An arginine that follows a run of three closely spaced glutamates marks this site on the anti-sigma factor antagonist from a Thermoleophilaceae bacterium.

Target: MADGGMVGLEIEERDEVVIARLTGELDIAEATFTGEAIAAAVSTARLGLVVDCSKLEFIDSSGIAMLFSLARRLASRRQSMRVAADPEGPVARVLEIVEFERAAPVVAEPEAAITDIQSPPA

Starting nanobody: QVQLVESGGGLVQAGGSLRLSCAASGIRFSASIMAWYRQDPGKQRALVARINGLGLTRYDDSVKGRFTISRDNAKNTVHLQMNSLKPEDTAVYYCNAYDNYDREDYWGQGTQVTVSS

The predicted pose of the binder on its target:
Amino acid sequence: MADGGMVGLEIEERDEVVIARLTGELDIAEATFTGEAIAAAVSTARLGLVVDCSKLEFIDSSGIAMLFSLARRLASRRQSMRVAADPEGPVARVLEIVEFERAAPVVAEPEAAITDIQSPPA
Amino acid sequence: QVQLVESGGGLVQAGGSLRLSCAASGIRFSASIMAWYRQDPGKQRALVARINGLGLTRYDDSVKGRFTISRDNAKNTVHLQMNSLKPEDTAVYYCNAYDNYDREDYWGQGTQVTVSS
């Protein structure tokens, strides 16, 4: 019964920002469903989305495609997106390699990402 | 208005060192991608070193082990420590910032590095 690819998703709302916290492993088995759940939680009335990957242990090309798809969707709606990732963790290097930060900012702390969306620079 | 101001270039003998600095304003620096590019006459700018908002770095193979990029988010500066310089390192070096909030690349005016043999 052991199966790779189990992902945990917690969705939280804080002052018009949706935070999607990912744990476990995000791969082809769950990427589409996870992306759809996050997209459904981010209504057009929200300021933006933080995808917190800081505790995510693994991401493959399907998970990466899910993140790009979310970024593209939010950009078309003029909503902000940020990804949080642990600089010491495995996901941060994958995001750097694919240059995800050109699609949306990648930051070390999810709280900083929330604040950033709520308070753009002067 | 975004501004990138380079400093630290100059003339140095082969085997010497230089430290380039770039002060940034008008961007969300901590989340930006900062980089140093070089330009040889008649060629396009080429990546030398890059550092993202998480502090992860990437280097051109020709400078690995000799050059180190770093950032100071408190001072909004990025640096390039250039050690064991070779005449082949002679070029104009440009600070580059990518600000995803604007989805724009910004460039400094460049600083000349000249390494004599």

Every structure and outcome here comes from a predictive model, and no binding has been measured. Numbering is sequential along each chain, without an antibody scheme. All edits are to the binder, and each candidate is compared with the incumbent, the best design so far.

## Candidate 1

R28G with Y98K makes binding far less likely, by the model. Binder R28, in CDR1, forms a salt bridge with target D116, while Y98, in CDR3, lies against target R102. No reliable pose emerges after the edits; lysine may repel that arginine.

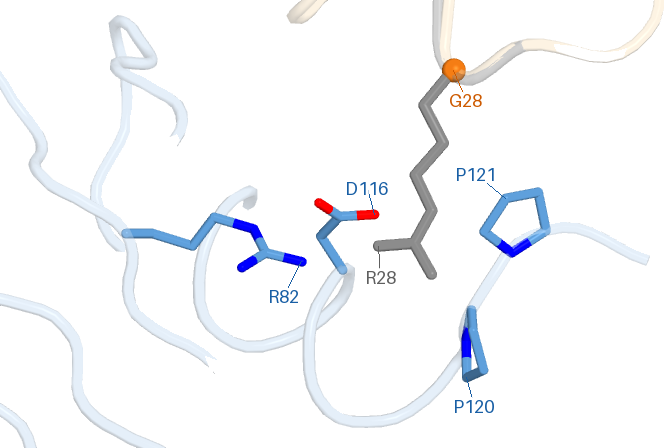
R28G overlaid on the earlier pose, with the old side chain gray, the new residue orange, and target R82, D116, P120 and P121 blue. The close-ups each come from a single predicted structure, whose polar contacts are dashed; the description keeps to bonds found in a majority of the models.

## Candidate 2

With R50L and L56V, both in CDR2, predicted binding is far less likely. Binder R50 pairs with target E96, E99 and E101, and L56 rests on the neighbouring helix. The new pose is uncertain, but leucine cannot replace those salt bridges.

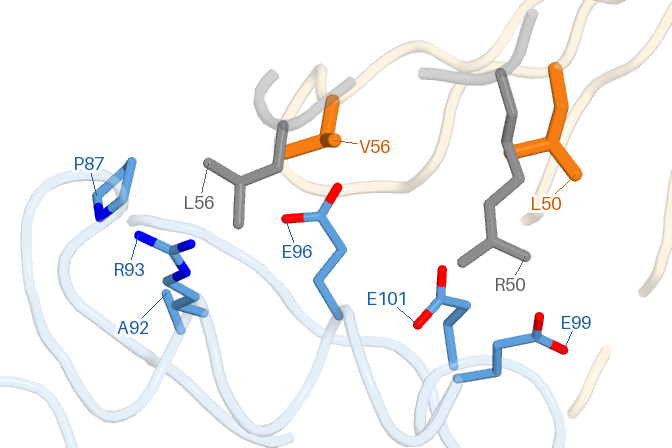
L56V and R50L near target A92, R93, E96, E99 and E101.

## Candidate 3

R50Y, N100G and Y101R sharply lower the modelled chance of binding. They remove the salt-bridging arginine, an asparagine that hydrogen-bonds to the target backbone, and a ring lying against target R82 and D116. Without a dependable pose, the cause stays open.

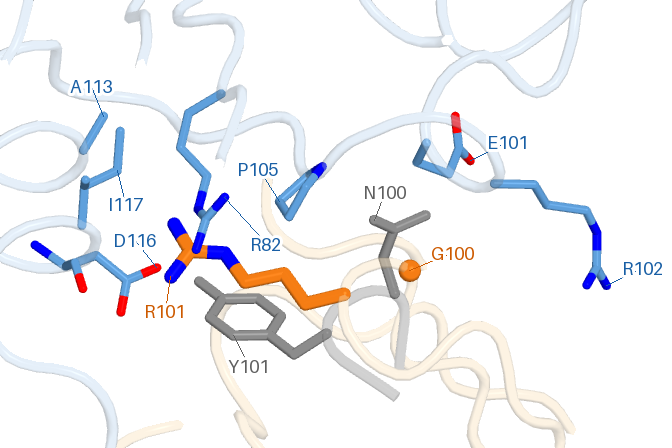
Y101R and N100G overlaid on the earlier pose, near target R82, P105 and D116.

## Candidate 4

G53S with N100S is more likely to bind, by the model, and becomes the incumbent. Where glycine only grazes target V106, binder S53 hydrogen-bonds to its backbone and to target E101. Binder S100 gives up the asparagine's backbone bonds, while binder R103 gains one to target A103. The new bonds plausibly outweigh those lost.

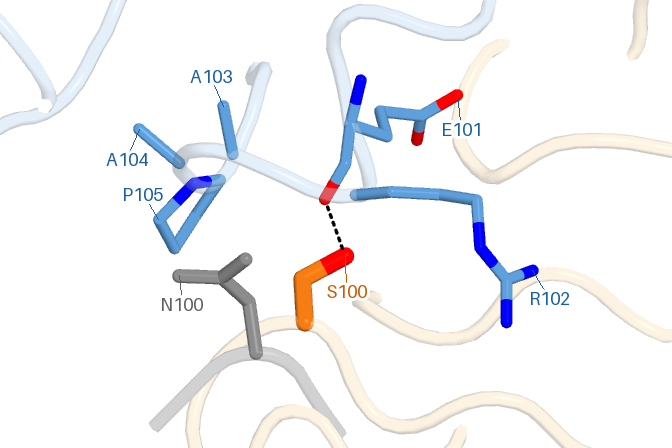
N100S beside target residues E101 through P105.

## Candidate 5

Y98F and Y101E leave the predicted likelihood of binding about unchanged, so neither is kept. Phenylalanine stays against target R102 but loses the backbone hydrogen bond. The new glutamate exchanges tyrosine's packing and bond to target D116 for a salt bridge with target R82.

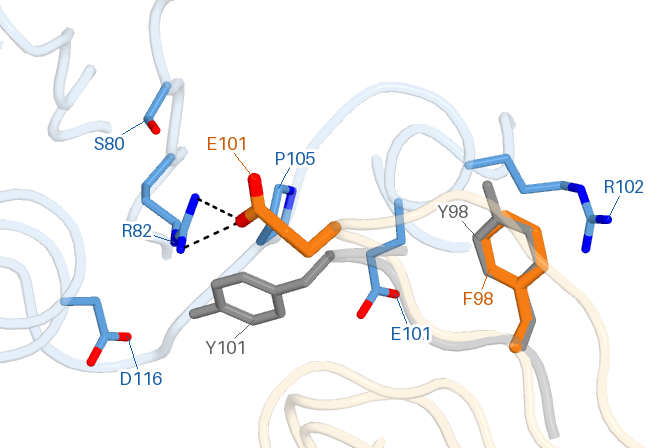
Y101E and Y98F near target R82, R102 and D116.

## Candidate 6

The model finds S100N with Y101E less likely to bind. Asparagine regains a bond to the backbone of target E101, but this time the binder's glutamate merely brushes target P121. The tyrosine's lost contacts apparently go uncompensated.

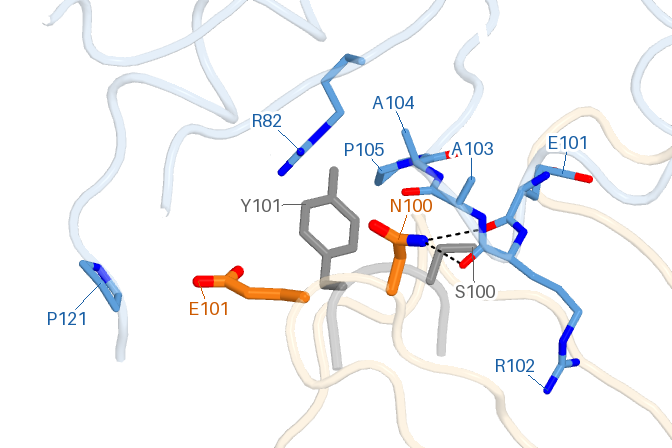
S100N and Y101E near target R82, E101, P105 and P121.

## Candidate 7

After Y98L and Y101K, modelled binding is far less likely. Leucine touches target R102 without bonding to its backbone. Lysine pairs with target D116 but sits near target R82, whose positive charge may offset the gain.

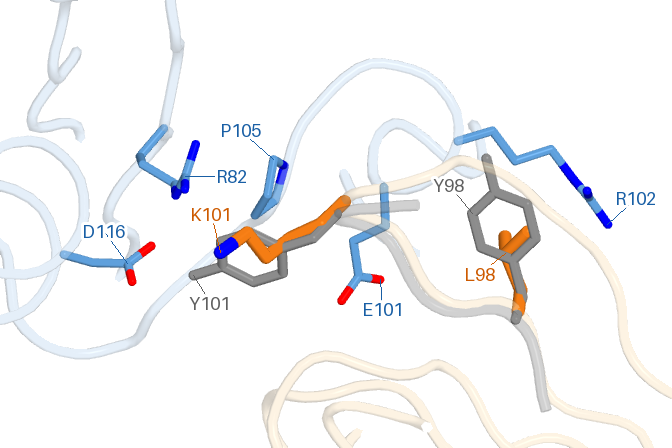
Y101K and Y98L near target R82, R102 and D116.

## Candidate 8

N52R with Y101D is predicted to be far less likely to bind. Arginine trades a hydrogen bond to target E101 for a salt bridge with E99, and aspartate pairs with target R82. However, the pose shifts and binder R50 loses its bridges to target E96 and E99, possibly the greater cost.

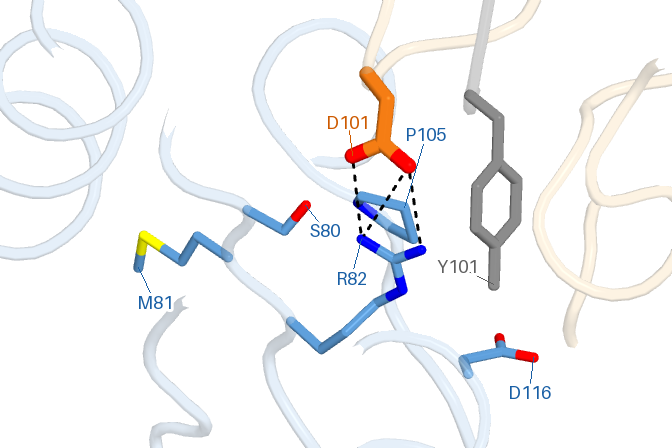
Y101D near target R82, P105 and D116.

## Candidate 9

I33A and Y98F raise the modelled likelihood of binding, and both carry forward. Alanine, in CDR1, still touches target E101, and phenylalanine now meets both E101 and R102. Binder R50 regains a salt bridge to target E101 as binder N52 loses its hydrogen bond there. Trimming the side chains may let this glutamate settle differently.

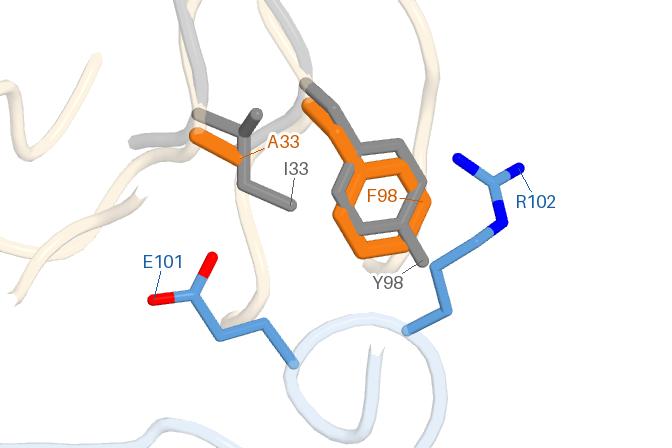
Y98F and I33A beside target E101 and R102.

## Candidate 10

R28T, A31V and L56V give a new incumbent, more likely to bind by the model. Binder V31 adds contact with target P105, and V56 keeps leucine's contacts with target A92, R93 and E96. Threonine gives up the salt bridge to target D116, which therefore seems dispensable here.

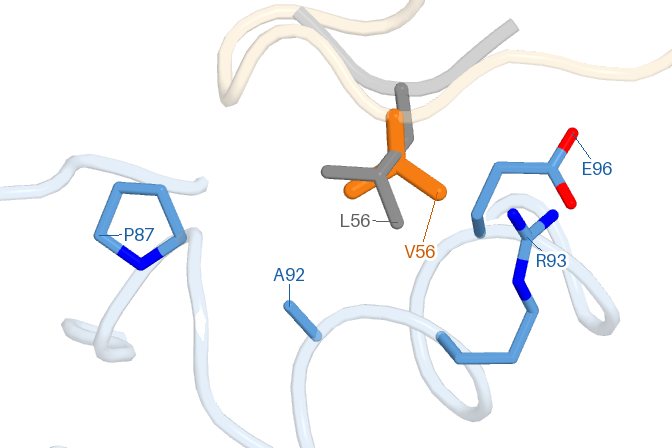
L56V near target P87, A92, R93 and E96.

## Candidate 11

L54V with V56L lowers the predicted chance of binding. Binder L54, in CDR2, spans a hydrophobic patch of target P87, A92, V106, V107 and A108; valine falls short of P87 and A92. Position 56 keeps its partners, so the shorter reach is a plausible cause, though binder Y101 also loses its bond to target D116.

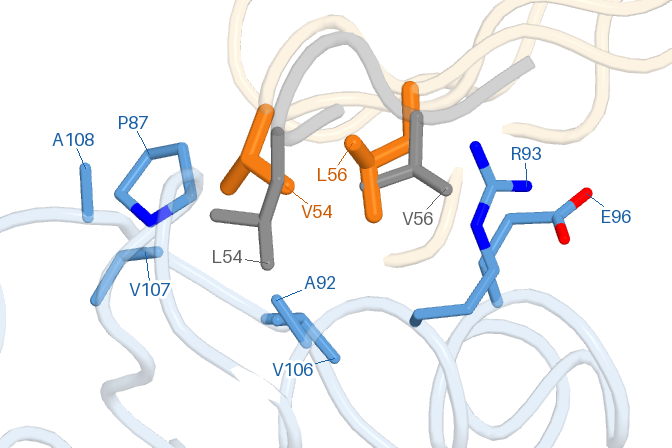
L54V and V56L near target P87, A92, E96 and V106.

## Candidate 12

V56M and F98E make the nanobody far less likely to bind in the model. Methionine touches the same helix residues as valine. Glutamate pairs with target R102 but approaches target E99, which loses its bridge to binder R50. An extra acid probably suits this region poorly.

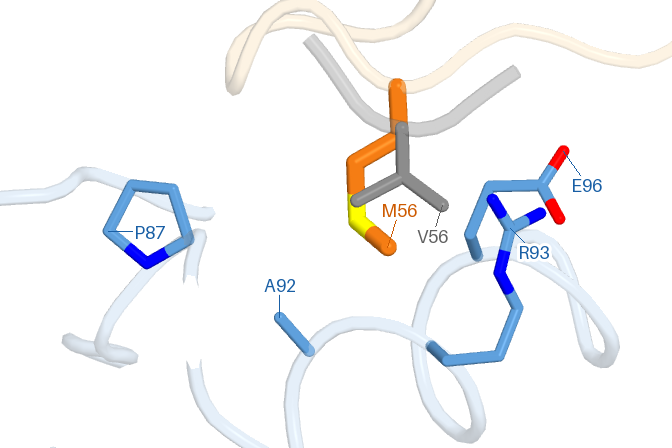
V56M near target P87, A92, R93 and E96.

## Candidate 13

With T57S, R58G and R103F, binding is computed to be less likely. Serine preserves the backbone bond to target R93, and phenylalanine replaces a hydrogen bond with packing against target R102 and A103. Glycine forfeits salt bridges to target E96 and E99, the likeliest cost.

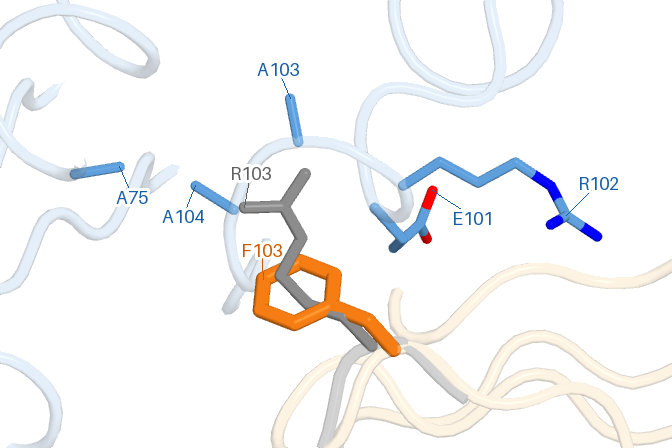
R103F near target A75, R102 and A103.

## Candidate 14

L54E plus R58N is far less likely to bind, by the model. No trustworthy pose results. Judging from the incumbent, the edits put a charge on the hydrophobic patch while withdrawing an arginine from the target's glutamates.

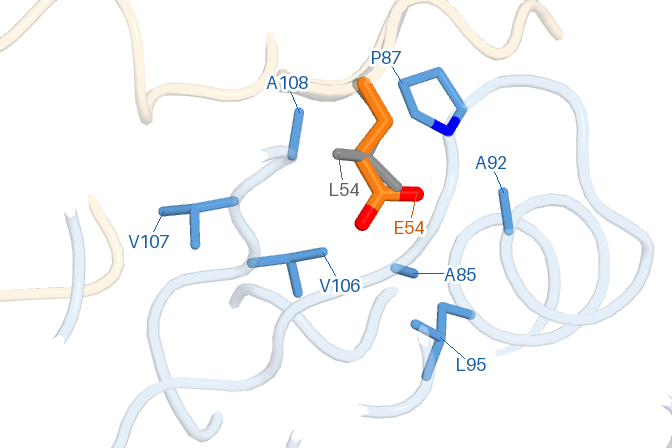
L54E overlaid on the earlier pose, near target P87, A92 and V106.

## Candidate 15

L54V and F98W greatly reduce the predicted likelihood of binding. Valine again misses target P87 and A92. Tryptophan bonds to the backbone of target E101, yet binder R50 loses its bridge to target E99, suggesting that the larger ring disturbs its neighbours.

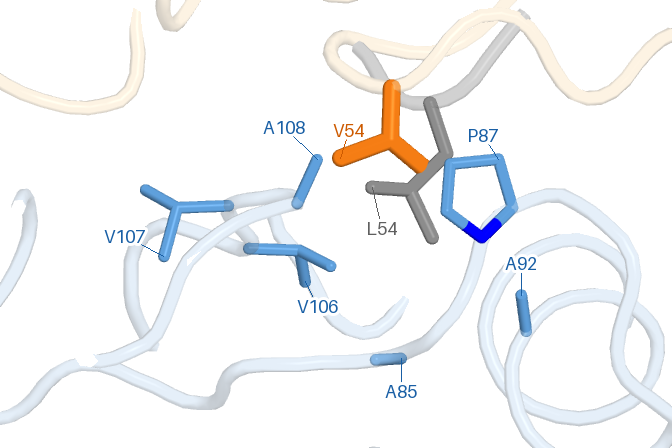
L54V near target P87, A92, V106 and A108.

## Candidate 16

The model rates N52D, Y101K and D105E together far less likely to bind. It cannot place this candidate reliably. In the incumbent's pose, aspartate would face target E96 and lysine target R82, both like-charge pairings, while the longer acid at 105 might strain the bridge to target R102.

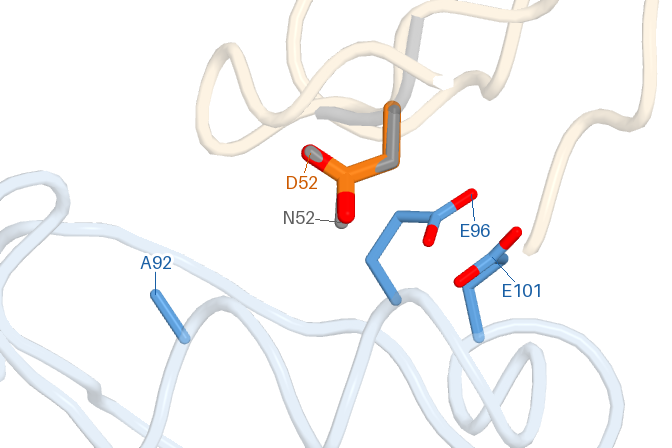
N52D overlaid on the earlier pose, near target A92, E96 and E101.

## Candidate 17

R50I, L54R and S100N leave predicted binding far less likely. No convincing pose forms. Isoleucine cannot pair with target E99, arginine presumably fits the hydrophobic patch badly, and serine's bonds to the backbone of target E101 and A104 may be lost.

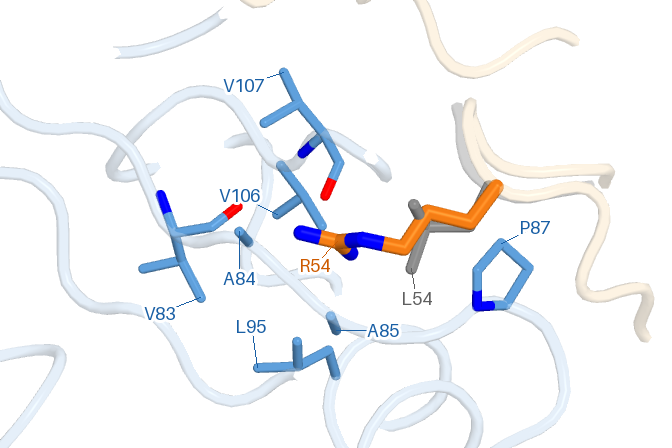
L54R overlaid on the earlier pose, near target P87, L95 and V106.

## Candidate 18

For R50S with T57S, the modelled chance of binding falls steeply. Binder S57 retains the backbone bond to target R93, whereas S50 loses the bridge to target E99 and scarcely reaches E96. This points to the missing arginine.

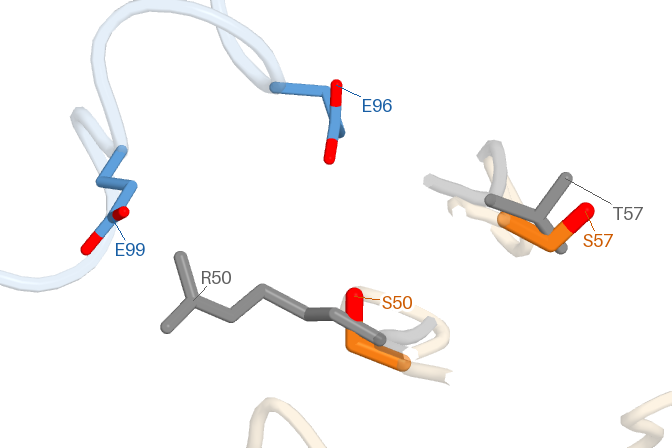
R50S and T57S near target E96 and E99.

## What the predictions favor

The best design is candidate 10, carrying R28T, A31V, I33A, G53S, L56V, Y98F and N100S. By the model, it is far more likely to bind than the start.

Final nanobody: QVQLVESGGGLVQAGGSLRLSCAASGITFSVSAMAWYRQDPGKQRALVARINSLGVTRYDDSVKGRFTISRDNAKNTVHLQMNSLKPEDTAVYYCNAFDSYDREDYWGQGTQVTVSS

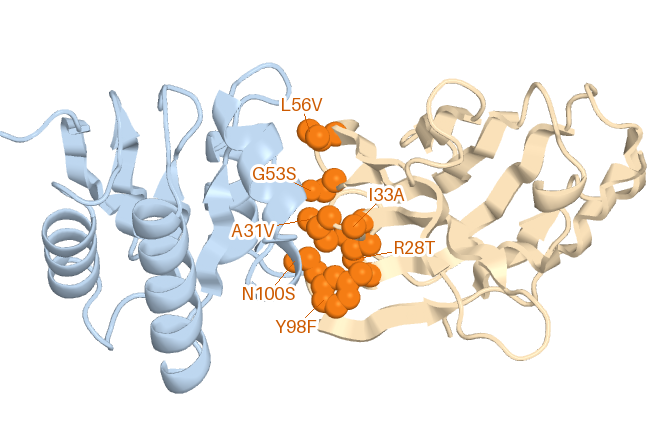
The final complex, with the target pale blue, the binder pale orange and side chains that differ from the start as orange spheres.

Edits always come in groups, so preferences at single positions are inferences. In CDR2, the predictions favor arginines at 50 and 58 facing the target's glutamates, and leucine at 54 spanning the hydrophobic patch. Every candidate that replaces one of these fares worse.

Nearby, compact binder residues appear to suit the site: serines at 53 and 100 bonding to the target backbone, and V31, A33 and V56 supplying packing. In CDR3, the model favors phenylalanine at 98 and aspartate at 105 against target R102, with tyrosine at 101 reaching both target R82 and D116.

The predictions argue against shortening or charging binder position 54, putting a charge or a larger ring at 98, and placing a basic residue at 101. On this mixed-charge surface, they disfavor a new salt bridge that brings like charges together or displaces binder R50 from target E99.